Scientist: The target is UPF0234 protein AKJ09_07792, from bacteria.

Target sequence: MPSFDIVSKVQWNEVDNALNQSQKEIAQRFDFKDTGTELEKKDEGIDIRSSSEDRALAALTVFQEKLIKRKVSLKFIDPQDPKPTSKGGSRILVKVKEGIESDPARKIIASIKDSKLKVQASIQEAQVRVSGKNRDDLQKAIALVRGLDLGIELSFVNFRD

Starting binder: GKRSNEGMRKFKSEEEMLQLILELLRFAMENDDLELLYEFIYQRIDQYGEESIDRFMRFFRRWAIKNKEYYYHSFIILRIAYDIHVELFV

Folding the sequences together gives this model.
Amino acid sequence: MPSFDIVSKVQWNEVDNALNQSQKEIAQRFDFKDTGTELEKKDEGIDIRSSSEDRALAALTVFQEKLIKRKVSLKFIDPQDPKPTSKGGSRILVKVKEGIESDPARKIIASIKDSKLKVQASIQEAQVRVSGKNRDDLQKAIALVRGLDLGIELSFVNFRD
Amino acid sequence: GKRSNEGMRKFKSEEEMLQLILELLRFAMENDDLELLYEFIYQRIDQYGEESIDRFMRFFRRWAIKNKEYYYHSFIILRIAYDIHVELFV
């Protein structure tokens, strides 16, 4: 039975490249001199540290520009509020959102059901599987889902007969 | 670095800065042309001195993280504002 998967998957190699480009620009910009500004990939996300909240926010701006240049959607990132550090500086954790959470997944399924297309949609962990007899109905389901404004970046993969 | 700050306009309030933010966001969200956006921003901030533009960018960065639905356009505008600041004063 024809099917495909709806996923939300970040290209980590491009995130790494954006991180490296950010660190290079910060090392050379006059307005980051003597601020101790650093960006580091950690298990919980990208950790941005600097001597002040404003310089940490400015570094976040640099990182987001490099992500755009690398065609990594900013929908994948969730910068947290700046927090003070023990030395009077500031940090910003940038969480990276992958996978489709339960609420967006349910909205995708409801939209497909409301469309009356001859397809079935189900939640498969952090993705949505869509199946049906007609490839035309699958393509219509893709167009429908692309029109949704869910605030997450979606891809359509694993096409099967 | 060619421009003197003498006689340049200053922002009177945070409300004035917010009104400018909203004007810039509306234009950026309605237009895909980065060159037009650059010129639009330039025309709006050219009248302000270096410290005023720096104050505006600081306010905008703090506003943007509290208004995440506008992140994409906010950071495009902020990068352009930084580039204009460098062109005018550095």

Colleague: All the structures and changes in binding here are computed predictions, not measurements.

Scientist: How would binding shift if the binder took on R79K?

Colleague: It would probably not shift, so the starting design remains the running best. Arg79, in the binder's fourth helix, forms salt bridges with target Glu25 and Glu65, but lies near the target's positive Arg29 and Lys66. Lysine keeps only the Glu65 bridge, a loss perhaps offset by less repulsion.

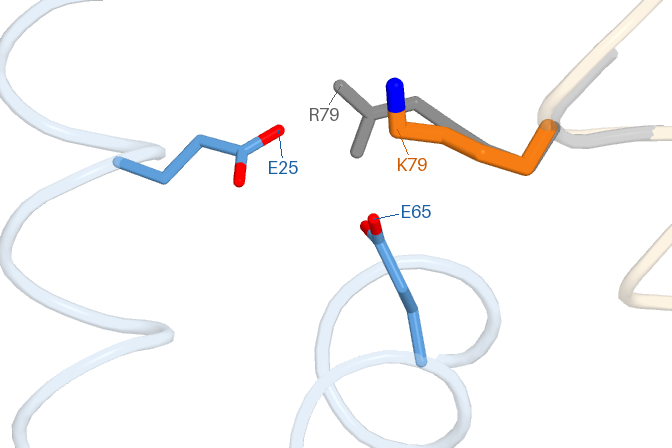
R79K, with the old side chain gray, the new one orange, and target Glu25 and Glu65 blue. Here and below, any dashes link polar atoms that lie close in one sampled model; the description keeps to bonds found in a majority of the models.

Scientist: Does binding get worse or better with V90N?

Colleague: Worse, most likely. Val90, at the binder's tail, rests against target Phe30. With asparagine, no reliable bound structure emerges; a small polar amide may be a poor partner for that ring.

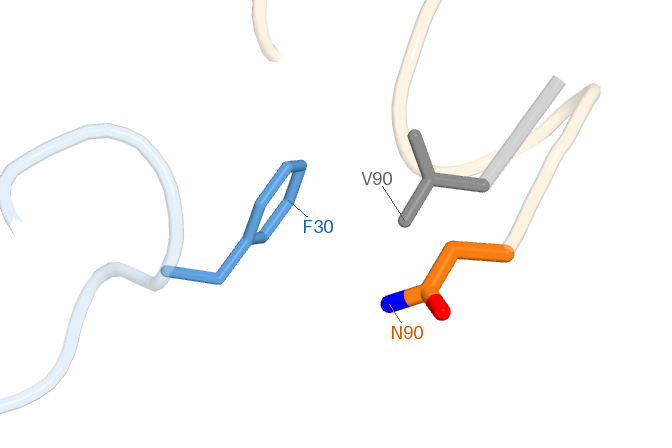
V90N beside target Phe30.

Scientist: Rank R61M against the running best: which binds more strongly?

Colleague: The running best, by prediction. Arg61, in the binder's third helix, forms a salt bridge with target Asp54 and lies against Leu57 and Ala58. Methionine's placement is uncertain, but it has no charge to offer Asp54, which may explain the loss.

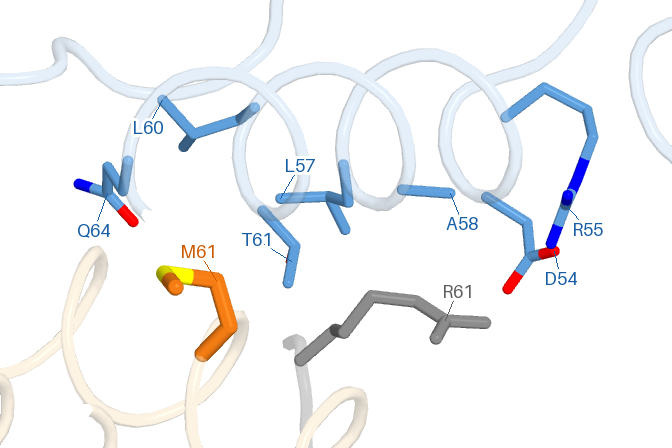
R61M with target Asp54, Arg55, Leu57 and Ala58.

Scientist: How would binding shift with F75N?

Colleague: It would likely weaken. Phe75, in the binder's fourth helix, sits against target Thr61 and Gln64. Asparagine may offer too little nonpolar surface, though the variant's model is too uncertain to show that.

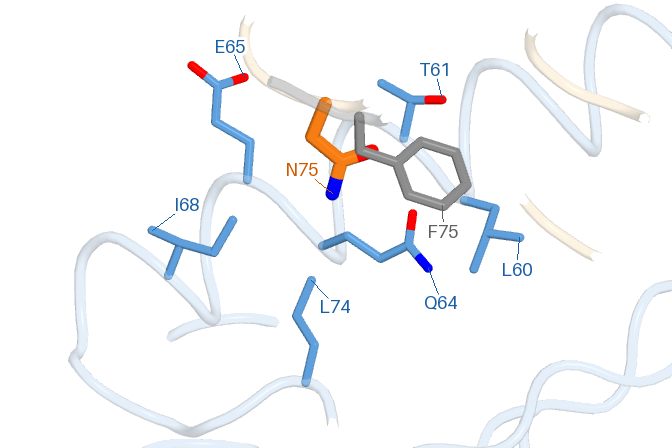
F75N with target Thr61, Gln64, Glu65 and Ile68.

Scientist: Is binding worse or better with I65H?

Colleague: Far better, most likely, and this becomes the running best. Ile65, in the binder's third helix, touches target Leu57. Histidine keeps that contact, reaches Pro79 and hydrogen-bonds to Asp81, so its polar ring may suit this mixed surface. Elsewhere, binder Phe75 gains contact with target Leu74, and binder Tyr82 with target Phe30. In exchange, binder Tyr71 leaves target Pro79, and two hydrogen bonds disappear: binder Lys68 to target Pro79's backbone, and Tyr82 to target Arg29.

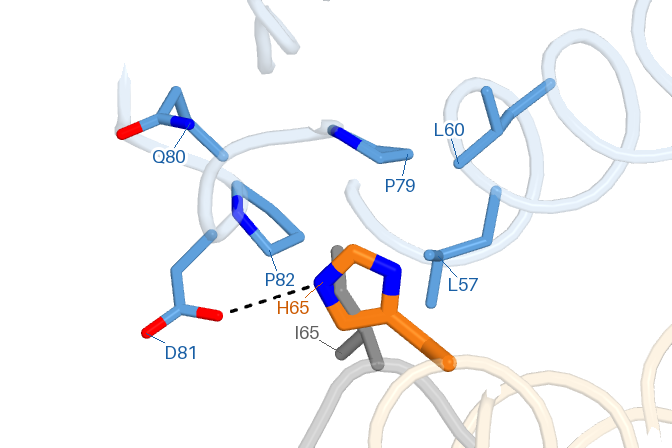
I65H with target Leu57, Pro79 and Asp81.

Scientist: Which binds more strongly, Y82R or the running best?

Colleague: The running best, by a wide predicted margin. Tyr82, in the binder's fourth helix, lies against target Arg29 and Phe30. The variant has no dependable pose, but arginine plausibly sacrifices aromatic packing while repelling Arg29.

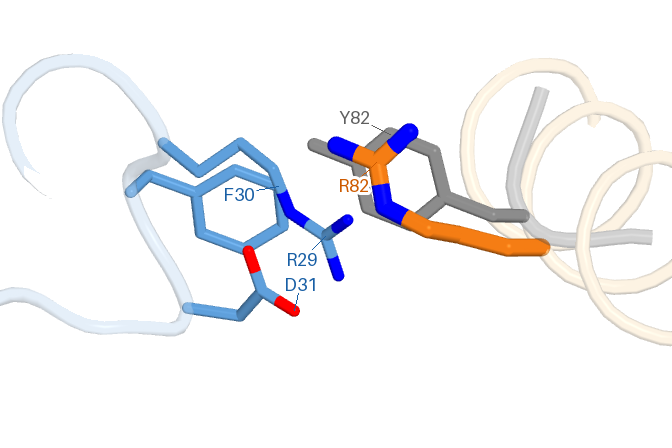
Y82R with target Arg29, Phe30 and Asp31.

Scientist: What would Y82E do to binding?

Colleague: It would likely weaken it sharply, and the pose is again uncertain. Glutamate could in principle pair with target Arg29, yet both charges fare badly, suggesting that the ring is what matters.

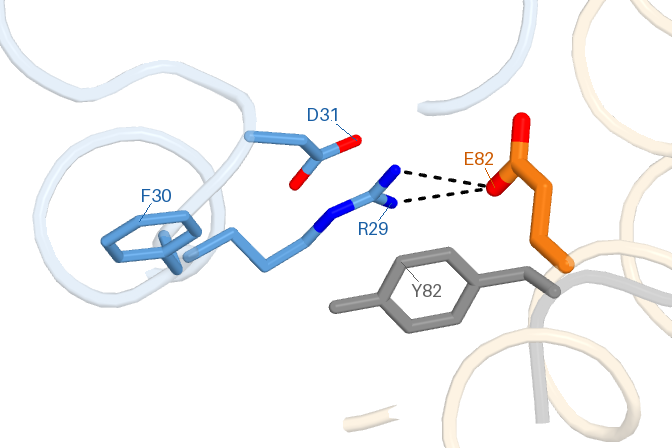
Y82E with target Arg29, Phe30 and Asp31.

Scientist: Does K68F make binding worse or better?

Colleague: Much worse, most likely. Lys68, in a binder loop, touches target Pro79, and so does phenylalanine. The contacts don't explain the drop.

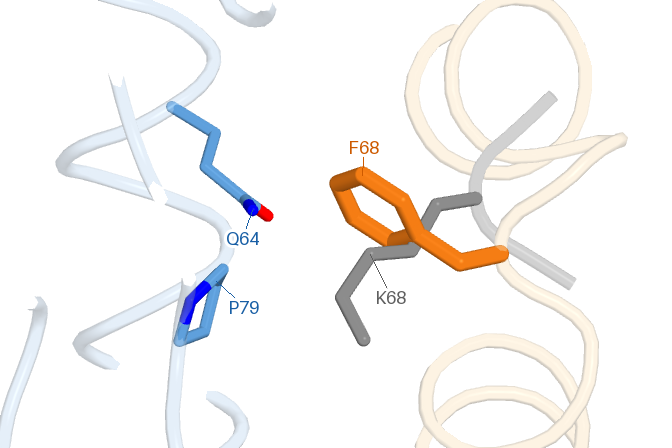
K68F with target Gln64 and Pro79.

Scientist: How does R79M rank against the running best?

Colleague: It is predicted to bind far more weakly, with no clear bound position. Methionine cannot make arginine's salt bridges to target Glu25 and Glu65. Since lysine is tolerated in the starting design, positive charge seems to be the requirement.

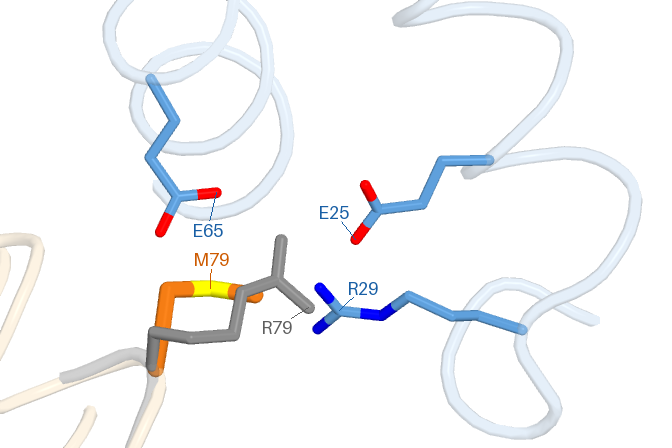
R79M laid onto the earlier design's pose, with target Glu25, Arg29 and Glu65.

Scientist: How would binding shift with R61K?

Colleague: It would likely weaken greatly, and the binder cannot be placed reliably. Lysine keeps the charge, so pairing with target Asp54 while lying against Ala58 may depend on arginine's reach and broad guanidinium group.

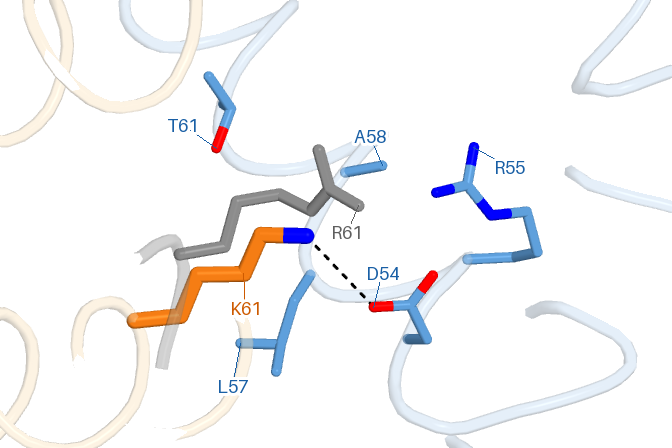
R61K with target Asp54, Arg55 and Ala58.

Scientist: Is the Y71A variant worse or better at binding?

Colleague: Better, most likely, so Y71A joins I65H in the running best. Tyr71, in the binder's fourth helix, contacts target Gln64 and Leu74, whereas alanine only grazes Leu74. Reduced contact doesn't itself explain a gain; alanine may relieve crowding or steady the helix.

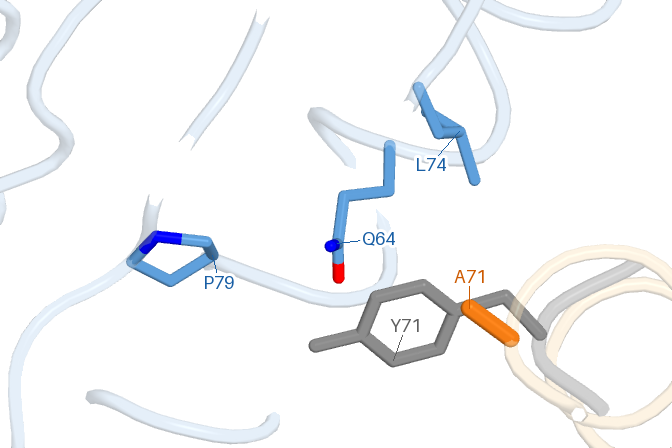
Y71A with target Gln64, Leu74 and Pro79.

Scientist: Rank R61Y against the running best.

Colleague: The running best is expected to bind far more strongly. Tyrosine keeps contact with target Leu57 and Ala58 and adds Thr61, but loses the Asp54 salt bridge. Binder Arg58 and Arg62 form bridges to Asp54 instead, apparently without compensating, while binder Phe75 loses target Leu74. Packing alone seems insufficient at position 61.

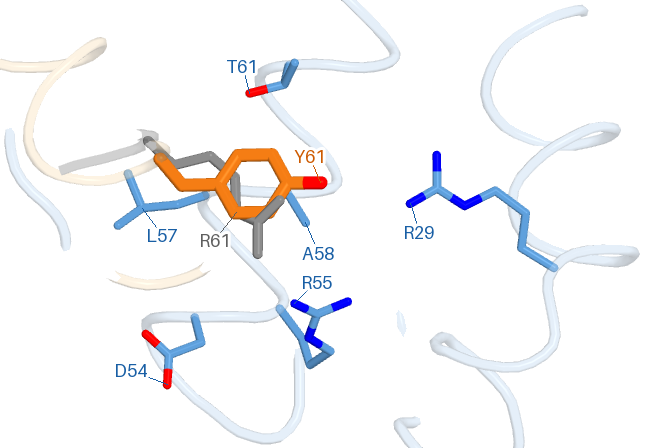
R61Y with target Asp54, Leu57, Ala58 and Thr61.

Scientist: How would binding respond to V90Y?

Colleague: It would probably stay the same, so valine remains. Tyrosine also rests on target Phe30, while binder Tyr82 trades its own Phe30 contact for a hydrogen bond to target Arg29. Either side chain seems to give the tail enough nonpolar surface.

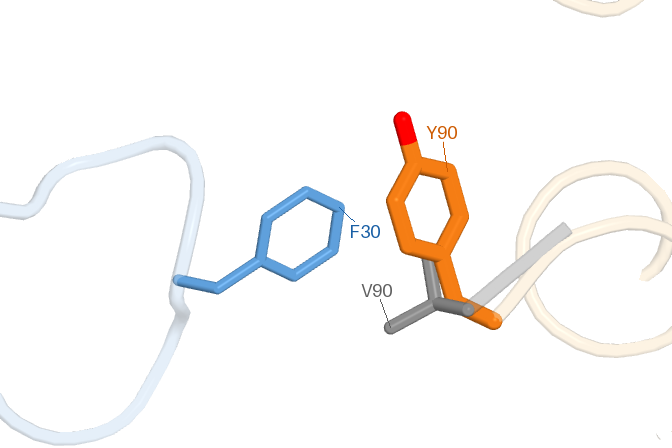
V90Y beside target Phe30.

Scientist: Does binding get worse or better with F75T?

Colleague: Better, most likely, and the mutation is carried forward. Threonine gives up phenylalanine's contacts with target Thr61 and Leu74, but hydrogen-bonds to Gln64 and fits against Gln64, Glu65 and Ile68. Its hydroxyl and methyl groups may provide a fit that asparagine lacks, although F75N comes in a different background.

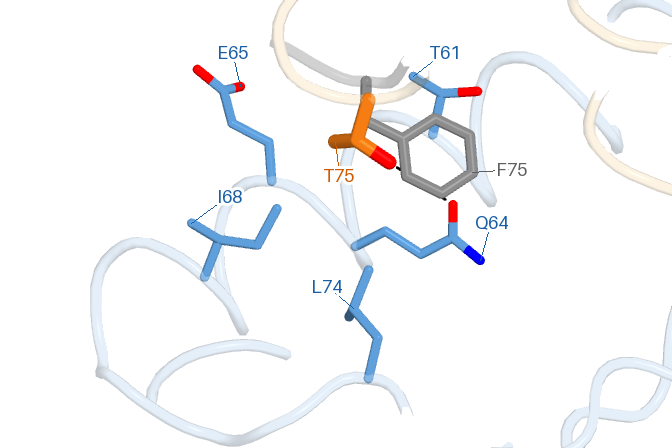
F75T with target Thr61, Gln64, Glu65, Ile68 and Leu74.

Scientist: Which is stronger, H65I or the running best?

Colleague: Neither; they are predicted to be equivalent, and histidine stays. Here it touches target Leu57 and Pro79 and hydrogen-bonds to Gln80's backbone. Isoleucine loses that bond but adds target Leu60 and Pro82, while binder Lys66 and Lys68 gain salt bridges to target Asp81 and Asp78, respectively. These may compensate, so histidine's earlier advantage seems to depend on the surrounding sequence.

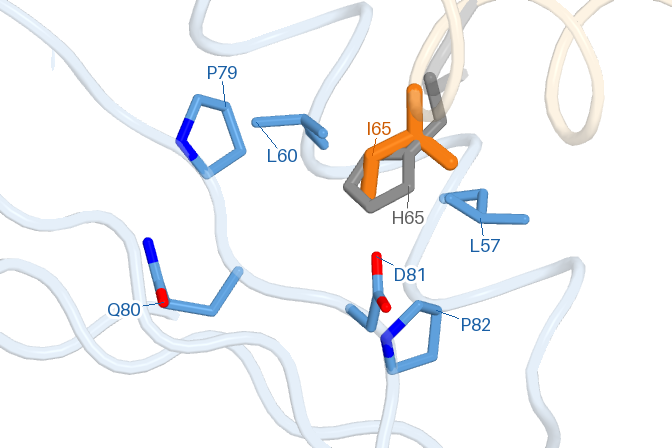
H65I with target Leu57, Leu60, Pro79, Gln80 and Pro82.

Scientist: How would binding shift if the binder took on R58Q?

Colleague: Probably not at all, so arginine is kept. Arg58, in the binder's third helix, touches target Asp54 without a salt bridge, and glutamine does the same.

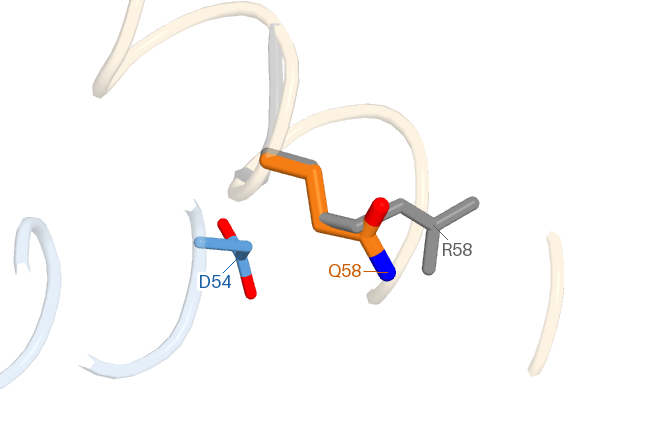
R58Q beside target Asp54.

Scientist: Is binding worse or better with H65K?

Colleague: Far worse, most likely, and no trustworthy pose emerges. Histidine and isoleucine both settle against target Leu57 and Pro79; a flexible, charged lysine may suit that nonpolar patch poorly.

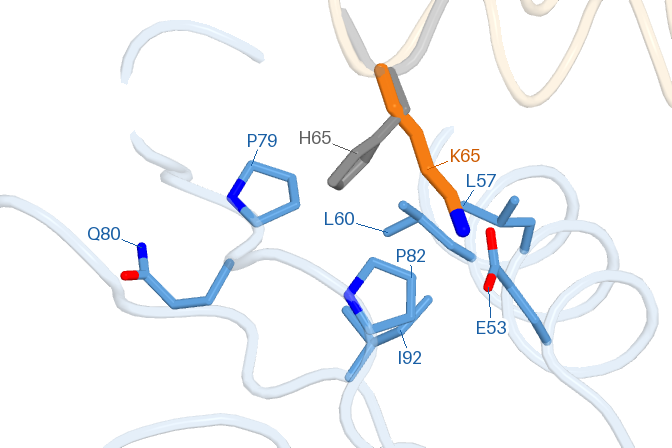
H65K laid onto the earlier design's pose, with target Leu57, Leu60, Pro79 and Gln80.

Scientist: Which design is best overall?

Colleague: The I65H/Y71A/F75T variant, predicted to bind far better than the start: GKRSNEGMRKFKSEEEMLQLILELLRFAMENDDLELLYEFIYQRIDQYGEESIDRFMRFFRRWAHKNKEYAYHSTIILRIAYDIHVELFV

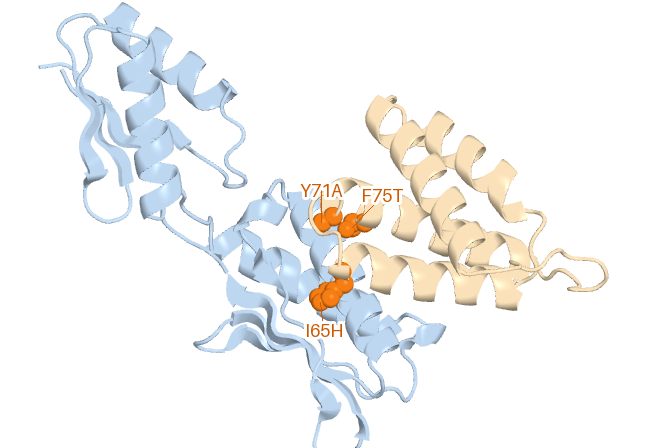
The final complex, with the target pale blue, the binder pale orange and the I65H/Y71A/F75T side chains as orange spheres.

Scientist: What does this target want from a binder?

Colleague: The predictions favor two positive anchors on the binder: arginine specifically at 61, facing target Asp54, and arginine or lysine at 79, facing target Glu65. They also favor Tyr82 against target Arg29 and Phe30, with valine or tyrosine at binder position 90 covering that same phenylalanine.

Binder position 65 suits histidine against target Leu57 and Pro79, though isoleucine matches it in the final background. Along the fourth helix, the models prefer a small alanine at 71 and a threonine at 75 that both packs and hydrogen-bonds to target Gln64. Position 58 accepts glutamine as readily as arginine.

They argue against replacing binder Arg61, neutralizing 79, or putting a charge at 82, lysine at 65, phenylalanine at 68, or asparagine at 75 or 90.